# Tuning a minibinder against a Sphingobium YdcH protein

The target is a YdcH family protein from an unclassified Sphingobium, or possibly one domain of it.

Target sequence: MTLDTRETLDDLFPHDHAVLHALKLHNAHFRTLAQRHHLLTRQIYRIETDIEPACDERLEDLKKERLAILDDMSTLIAQQRS

The site is mostly helical. It includes Asp11 and Leu12, the loop residues Pro14 and His15, and a stretch from Glu60 to Ser74, where Leu67 and Leu70 sit among charged side chains.

Our 67-residue binder meets it with two helices and starts as: NERRRRRYRRLIIRFLRIIPRLTEQLIEVIRENPEDDPNARDRIDQILDLIRDAIEIVIRNTRRLAQ

Here is the predicted structure of the unmutated complex.
Amino acid sequence: MTLDTRETLDDLFPHDHAVLHALKLHNAHFRTLAQRHHLLTRQIYRIETDIEPACDERLEDLKKERLAILDDMSTLIAQQRS
Amino acid sequence: NERRRRRYRRLIIRFLRIIPRLTEQLIEVIRENPEDDPNARDRIDQILDLIRDAIEIVIRNTRRLAQ
């Protein structure tokens, strides 16, 4: 799996590439969410592949945050479509 | 305490709502992609990981409420 250079957000919203592009250009809050999602995805990958050590509670907290950010971004994408 | 229990309930409800949306995205990827598309496989793996994570969070917070 190639995570270091990939835009994983485009994979999660495959029918919304134009909306994603517009939000990345024009919505600072969305850009902050997307950057944090990318960082969390990298951190979780490193922990789950044993490159980086972490306790179970830390991994759960990272996963909670990533899912919450995804939910927030999904809401912004839906609002932009309408 | 009651504030902590409300937080657990809100997390459960939030992630229970997210799971069907991720499941629908998974179904779309499977239906729209040729059988041997490696990009589709990567997307499927990502969505499955997120579904698993959401289910685990729901289970853990449901157990915390039961205590």
């Amino acid at each position: 799996m190639t995570l270091d250079t990939r835009e994983t957000l485009d994979d999660l919203f495959p029918h919304d590439h134009a909306v994603l592009h517009a939000l990345k250009l024009h919505n600072a809050h969305f850009r902050t969410l997307a950057q944090r999602h990318h960082l969390l995805t990298r951190q979780i990958y490193r922990i789950e592949t044993d490159i980086e050590p972490a306790c179970d509670e830390r991994l759960e907290d990272l996963k909670k945050e990533r899912l919450a950010i995804l939910d927030d971004m999904s809401t912004l994408i839906a609002q932009q479509r309408s | 305490n009651e504030r902590r229990r409300r937080r657990y309930r809100r997390l459960i409800i939030r992630f229970l709502r997210i799971i069907p949306r991720l499941t629908e995205q998974l179904i779309e990827v499977i239906r729209e992609n040729p059988e041997d598309d490696p990009n589709a496989r990567d997307r499927i793996d990502q969505i499955l990981d997120l579904i698993r994570d959401a289910i685990e969070i729901v289970i853990r917070n449901t157990r915390r409420l039961a205590q």

Every structure and effect here is computed, with outcomes resting on how a predicted interface is rated rather than on measurement. Each round changes the template, the best binder so far.

## Round 1: glutamine in place of Arg43, leucine in place of Ile47

Problem: On binder helix 2, Arg43 forms a salt bridge with target Asp11, and Ile47 grazes target Leu12. What does changing both do?

Solution: The pair is predicted to strengthen binding and becomes the template. Gln43 hydrogen-bonds to the backbone of target Asp11, and Leu47 rests against target Leu12. Closer packing may outweigh the lost salt bridge.

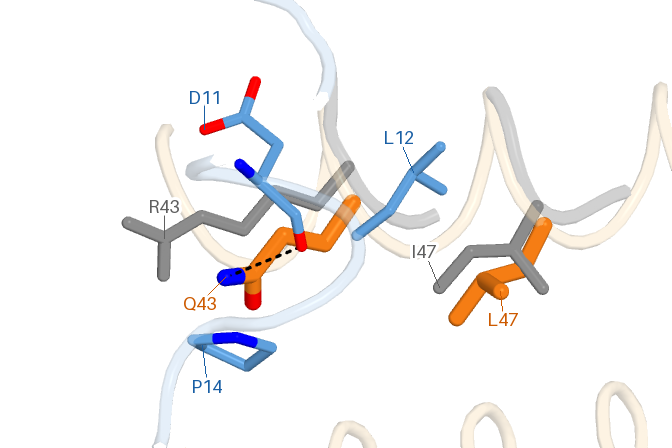
Gln43 and Leu47 near target Asp11, Leu12 and Pro14, with old side chains gray, new ones orange and the target blue. Only one of the repeated predictions is pictured each time, with dashes for its possible hydrogen bonds; the text counts only contacts that most of the models share.

## Round 2: histidine in place of Ile18, valine in place of Leu50

Problem: Ile18, on helix 1, leans on target Asp71, while Leu50, on helix 2, touches target Leu12, Leu67 and Leu70. Do the replacements suit these spots?

Solution: Computed binding drops sharply, with no reliable pose. Polar histidine may sit poorly beside the target's leucines, but either change could be responsible.

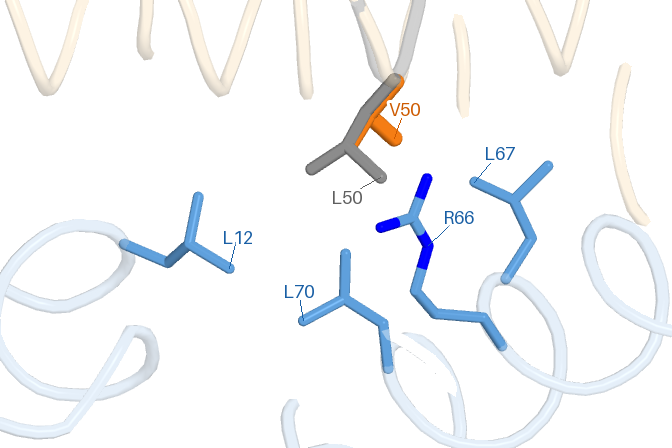
Val50 overlaid on the template's pose, near target Leu12, Leu67 and Leu70.

## Round 3: leucine in place of Ile18, isoleucine in place of Pro20, arginine in place of Glu28

Problem: Along helix 1, Ile18 meets target Asp71, Pro20 has no steady partner, and Glu28 brushes target His15. How does this trio fare?

Solution: It is expected to help, and all three carry forward. Leu18 now also reaches target Leu67, Arg28 lies against target His15, and binder Leu22 meets target Leu70. Ile20 makes no steady contact, though removing proline may stabilize the helix.

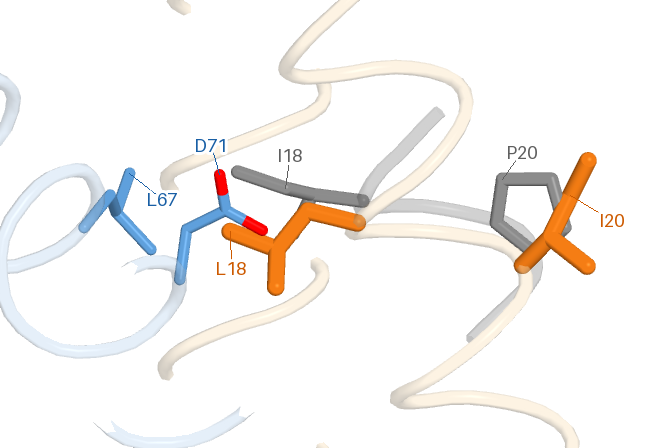
Leu18 and Ile20, with target Leu67 and Asp71.

## Round 4: proline in place of Gln25

Problem: Gln25, on helix 1, skims target Leu12 through His15. Does so light a contact matter?

Solution: The change is predicted to impair binding severely, and the pose becomes uncertain. Proline lacks a backbone hydrogen-bond donor and probably disrupts the helix here.

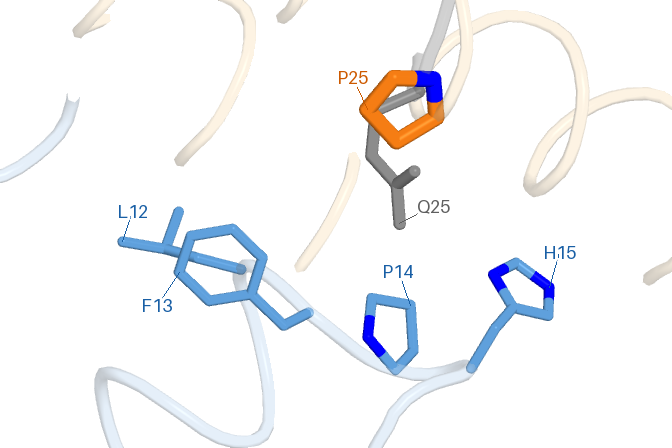
Pro25 overlaid on the template's pose, near target Leu12 through His15.

## Round 5: leucine in place of Val29, tyrosine in place of Ala54

Problem: Val29, on helix 1, grazes target Pro14, and Ala54, on helix 2, sits against target Leu67. What does added bulk do?

Solution: It is expected to hurt badly, and no dependable pose emerges. Tyrosine may be too large for alanine's space.

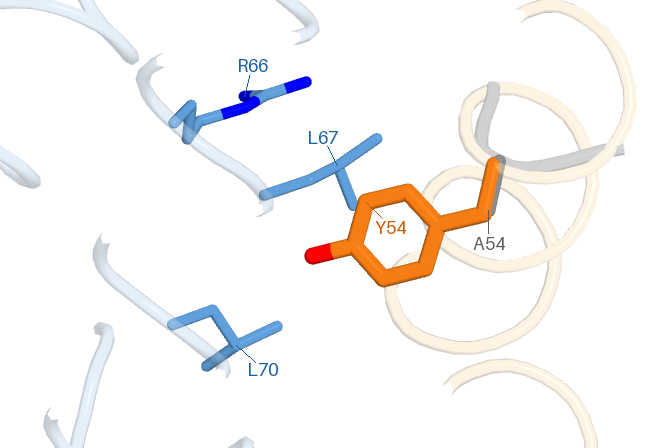
Tyr54 overlaid on the template's pose, near target Arg66, Leu67 and Leu70.

## Round 6: leucine in place of Gln25, arginine in place of Gln46, proline in place of Leu50

Problem: Gln25 skims the target loop, Gln46 hydrogen-bonds to target Asp11, and Leu50 touches target Leu12 and Leu67. What happens when all three change?

Solution: Computed binding goes far down, without a trustworthy pose. Proline in the middle of helix 2 is a likely suspect.

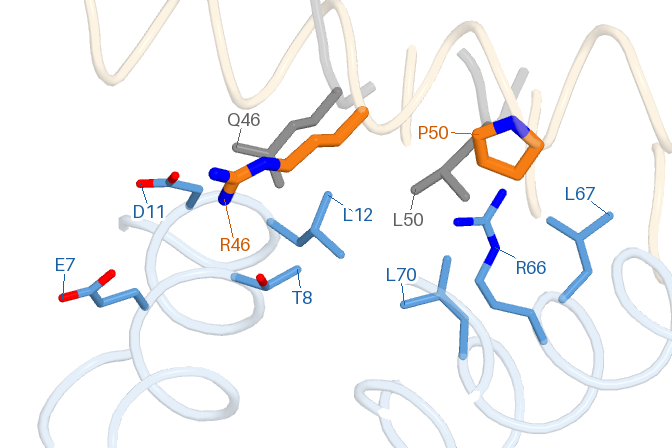
Arg46 and Pro50 overlaid on the template's pose, near target Asp11, Leu12 and Leu67.

## Round 7: serine in place of Ile57, tyrosine in place of Arg60, serine in place of Asn61

Problem: Late in helix 2, Ile57 lies across target Lys63 and Lys64, Arg60 pairs with target Glu60, and Asn61 brushes target Glu60 and Lys64. How does this end respond?

Solution: The set is predicted to weaken binding greatly. Tyr60 meets target Lys64, but Ser57 hardly reaches the target and Ser61 has no steady contact. Losing isoleucine's cover over the lysines' carbon chains may be costly.

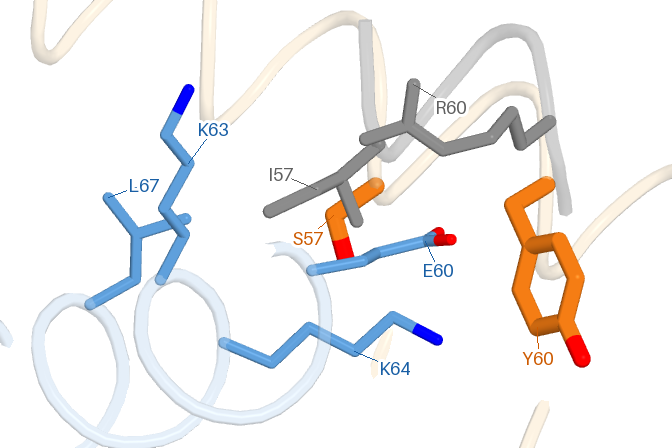
Ser57 and Tyr60 near target Glu60, Lys63 and Lys64.

## Round 8: glutamine in place of Arg60

Problem: Arg60 forms a salt bridge with target Glu60. What is that charge worth?

Solution: Computed binding holds about level, so the template stays. Gln60 only grazes target Glu60, suggesting the bridge is dispensable and that its loss alone does not explain round 7.

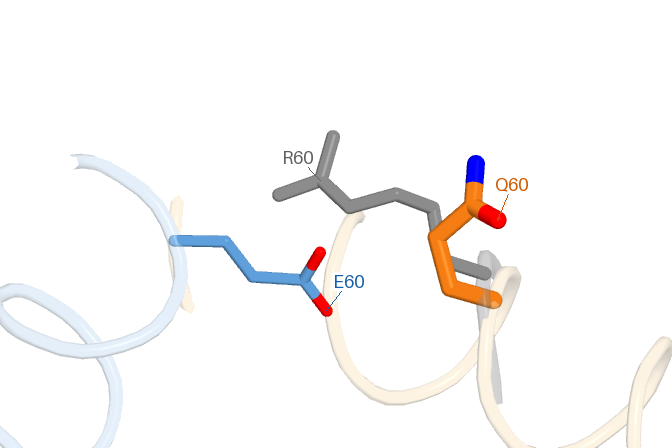
Gln60 beside target Glu60.

## Round 9: phenylalanine in place of Leu50, asparagine in place of Ile57, lysine in place of Arg64

Problem: Leu50 touches target Leu12 and Leu67, Ile57 covers target Lys63 and Lys64, and binder Arg64 pairs with target Glu60. What follows from these changes?

Solution: They are expected to hurt considerably, and the pose is unresolved. Crowding at 50 and lost hydrophobic contact at 57 are both plausible.

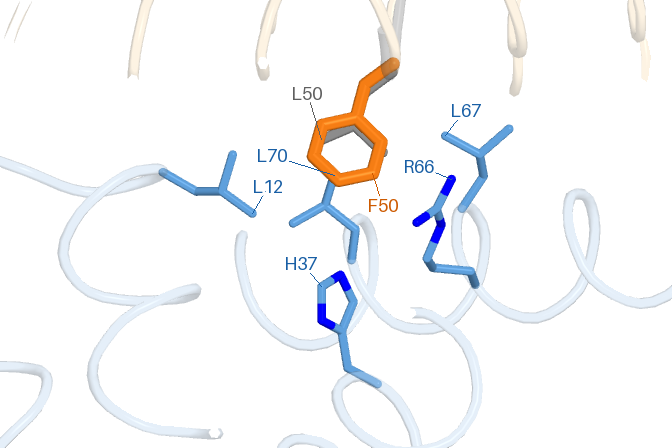
Phe50 overlaid on the template's pose, near target Leu12, Leu67 and Leu70.

## Round 10: lysine in place of Arg28, phenylalanine in place of Leu50

Problem: Arg28 rests on target His15, and Leu50 on target Leu12 and Leu67. How does phenylalanine fare with this partner?

Solution: Computed binding falls steeply. The binder shifts, neither new residue holds a contact, and binder Arg21 loses its salt bridge to target Asp71. The ring may not fit the original site.

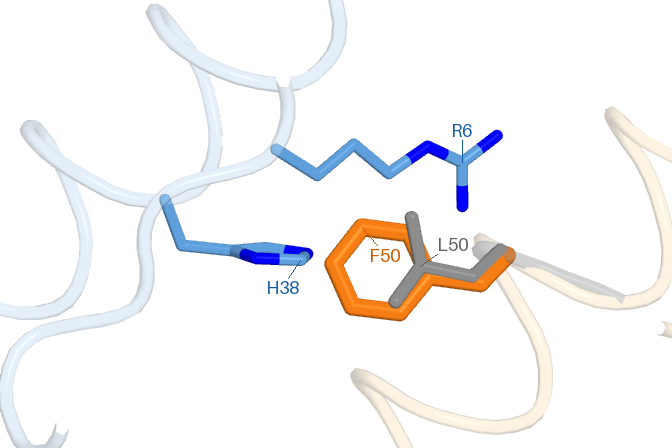
Phe50 with target Arg6 and His38, the old binder overlaid on the new pose.

## Round 11: tryptophan in place of Phe15, phenylalanine in place of Asp53

Problem: Phe15, on helix 1, contacts target Lys64 and Leu67. Asp53, on helix 2, bridges target Lys63 and Arg66 but lies near target Glu48, a like charge. What do larger aromatics offer?

Solution: They are predicted to impair binding heavily, leaving no credible pose. Phenylalanine cannot make those salt bridges, and tryptophan may crowd its neighbors.

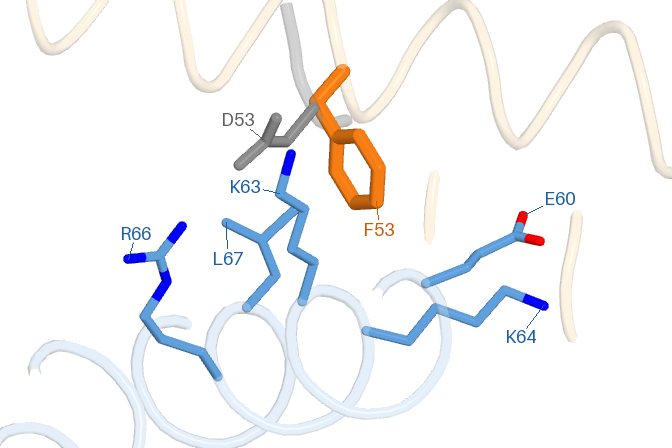
Phe53 with target Lys63, Arg66 and Leu67.

## Round 12: phenylalanine in place of Leu18, glutamine in place of Leu47, glutamate in place of Ala54

Problem: Leu18 and Ala54 touch target Leu67, and Leu47 touches target Leu12. How does a ring plus two polar groups compare?

Solution: Computed binding plunges, and the pose is in doubt. Polar groups against leucines probably give up water without gaining partners.

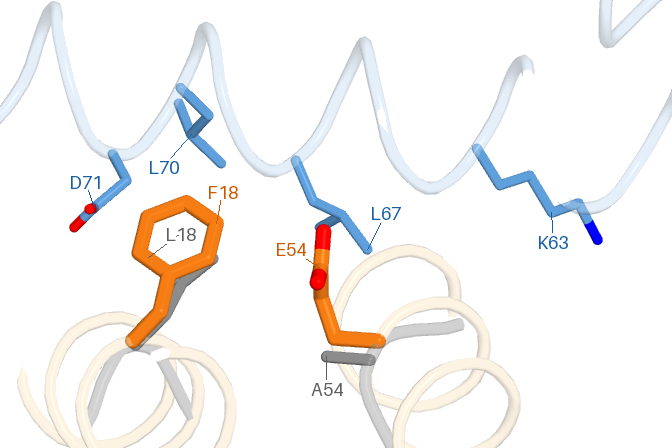
Phe18 and Glu54 overlaid on the template's pose, near target Leu67, Leu70 and Asp71.

## Round 13: histidine in place of Arg14, methionine in place of Gln25, glycine in place of Ala54

Problem: Arg14, on helix 1, bridges target Asp71 and Asp72 and hydrogen-bonds to the backbone of target Ala68. Gln25 skims the target loop, and Ala54 meets target Leu67. Where does the balance land?

Solution: The combination is predicted to weaken binding substantially. Met25 settles against target Leu12 and Phe13, but His14 and Gly54 keep only faint contacts. Losing arginine's polar network likely contributes.

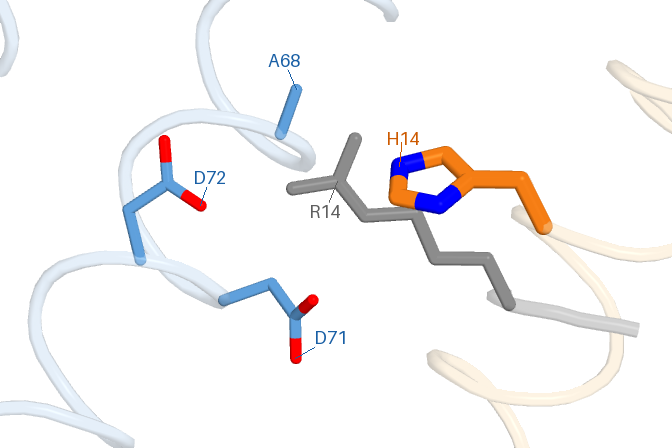
His14 near target Ala68, Asp71 and Asp72.

## Round 14: phenylalanine in place of Ala54, aspartate in place of Ile57

Problem: Ala54 meets target Leu67, and Ile57 covers target Lys63 and Lys64. What about a ring by the leucine and an acid by the lysines?

Solution: This is expected to hurt greatly, and no convincing pose appears. Any charge attraction seems unable to offset crowding or lost packing.

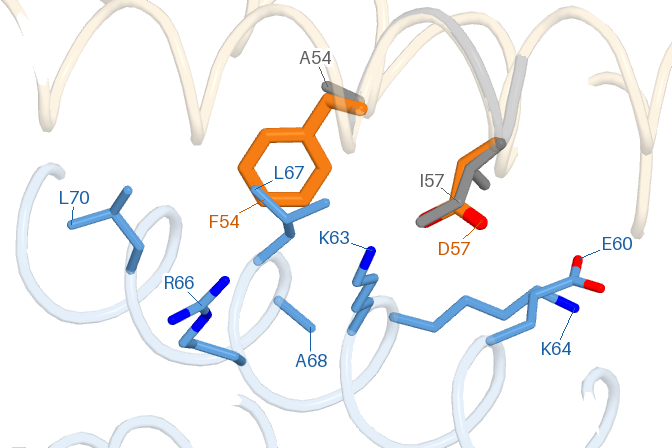
Phe54 and Asp57 overlaid on the template's pose, near target Lys63, Lys64 and Leu67.

## Round 15: tyrosine in place of Leu18, tryptophan in place of Ala54

Problem: Leu18 and Ala54 reach target Leu67 from different helices. What happens when both grow?

Solution: Computed binding goes down drastically, with no reliable placement. Two big rings probably overfill the space.

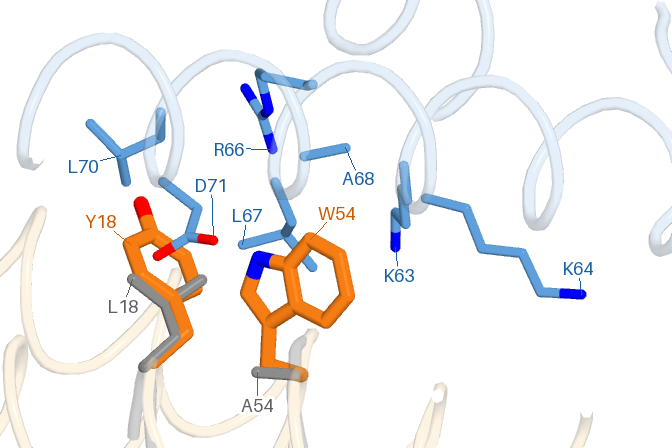
Tyr18 and Trp54 overlaid on the template's pose, near target Leu67, Leu70 and Asp71.

## Round 16: threonine in place of Leu50

Problem: Leu50 lies against target Leu12 and Leu67. How does a smaller, partly polar residue do?

Solution: Threonine is predicted to improve binding and joins the template. It only brushes target Leu12, Leu67 and Leu70. Binder Val29 gains contact with target Pro14, while binder Gln46 loses its hydrogen bond to target Asp11. These contacts do not clearly explain the gain. Valine is similar in size, which hints that His18 was the trouble in round 2.

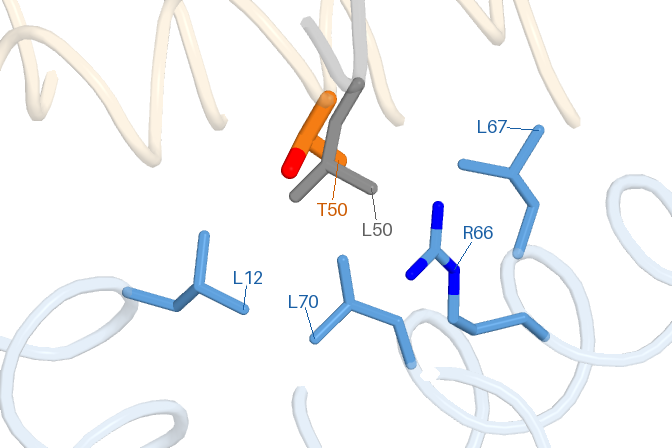
Thr50 near target Leu12, Leu67 and Leu70.

## Round 17: leucine in place of Phe15, phenylalanine in place of Glu32, serine in place of Ala54

Problem: Phe15 contacts target Lys64 and Leu67, Glu32 grazes target His15, and Ala54 meets target Leu67. What does this mix do?

Solution: It is predicted to weaken binding markedly. The binder moves, and none of the new residues keeps a steady contact. Loosening two contacts with target Leu67 may release it.

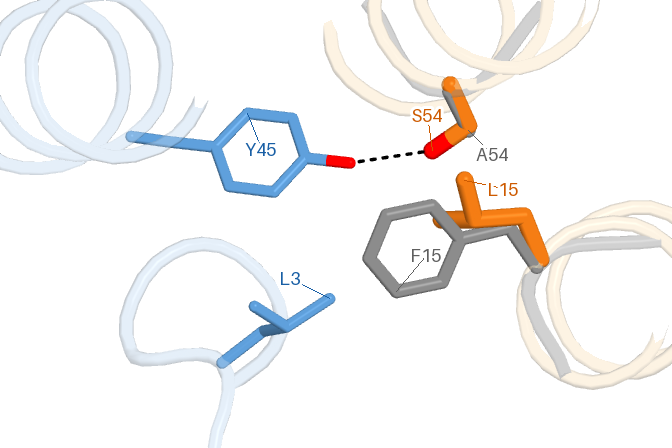
Leu15 and Ser54 with target Leu3 and Tyr45, the old binder overlaid on the new pose.

## Round 18: glutamate in place of Asp42, proline in place of Gln46

Problem: Early in helix 2, Asp42 brushes target Asp11 and Gln46 rests on it. How are these changes received?

Solution: Computed binding goes down. Both positions keep similar contacts, so the cause is unclear, though proline may strain the helix.

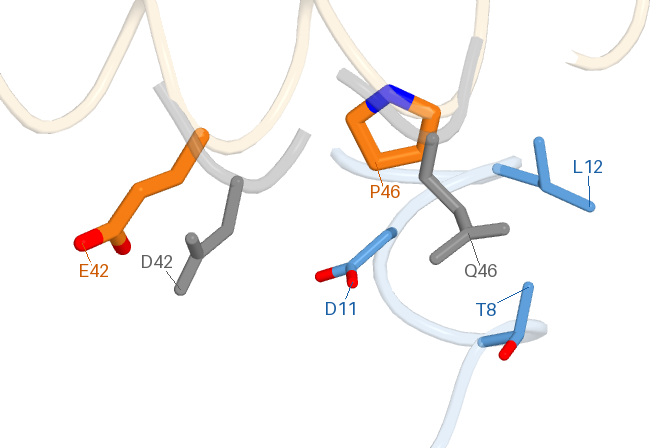
Glu42 and Pro46 near target Thr8, Asp11 and Leu12.

## Round 19: aspartate in place of Asn61

Problem: Asn61 lightly touches target Glu60 and Lys64. What does a negative charge do here?

Solution: Computed binding is essentially unchanged, and the template stands. Asp61 forms a salt bridge with target Lys64 but sits near target Glu60, so attraction and repulsion may cancel.

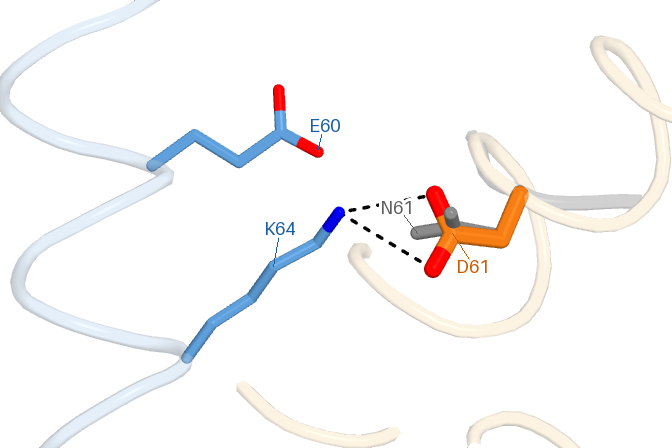
Asp61 with target Glu60 and Lys64.

## The resulting design

The best design comes from round 16 and carries Leu18, Ile20, Arg28, Gln43, Leu47 and Thr50. Its modelled interface is confident, and it is predicted to bind far better than the start.

Final sequence: NERRRRRYRRLIIRFLRLIIRLTEQLIRVIRENPEDDPNARDQIDQLLDTIRDAIEIVIRNTRRLAQ

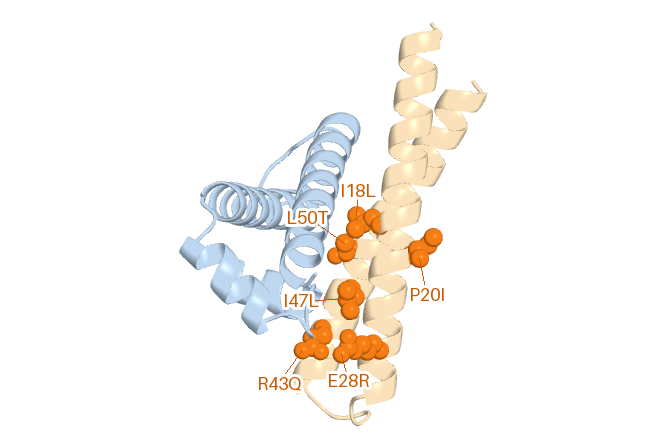
The final complex, with the target pale blue, the binder pale orange and changed side chains as orange spheres.

## What this target wants

The predictions favor a close hydrophobic fit around target Leu67, made by binder Phe15, Leu18 and a small Ala54, with Ile57 across target Lys63 and Lys64. Leucine at binder position 47 suits target Leu12, and threonine is preferred over leucine at 50.

Around that patch, the favored design matches charges: binder Arg14 and Arg21 face target Asp71, and binder Asp53 faces target Lys63 and Arg66. Binder Gln43 and Arg28 meet target Asp11 and His15. Binder positions 60 and 61 each tolerate a charge change with little predicted effect.

The predictions argue against proline at binder positions 25, 46 or 50, rings at 18 or 50, polar residues at 57, and replacing Ala54. Of these, only Pro25 is tested alone, so the rest are patterns drawn from combined changes.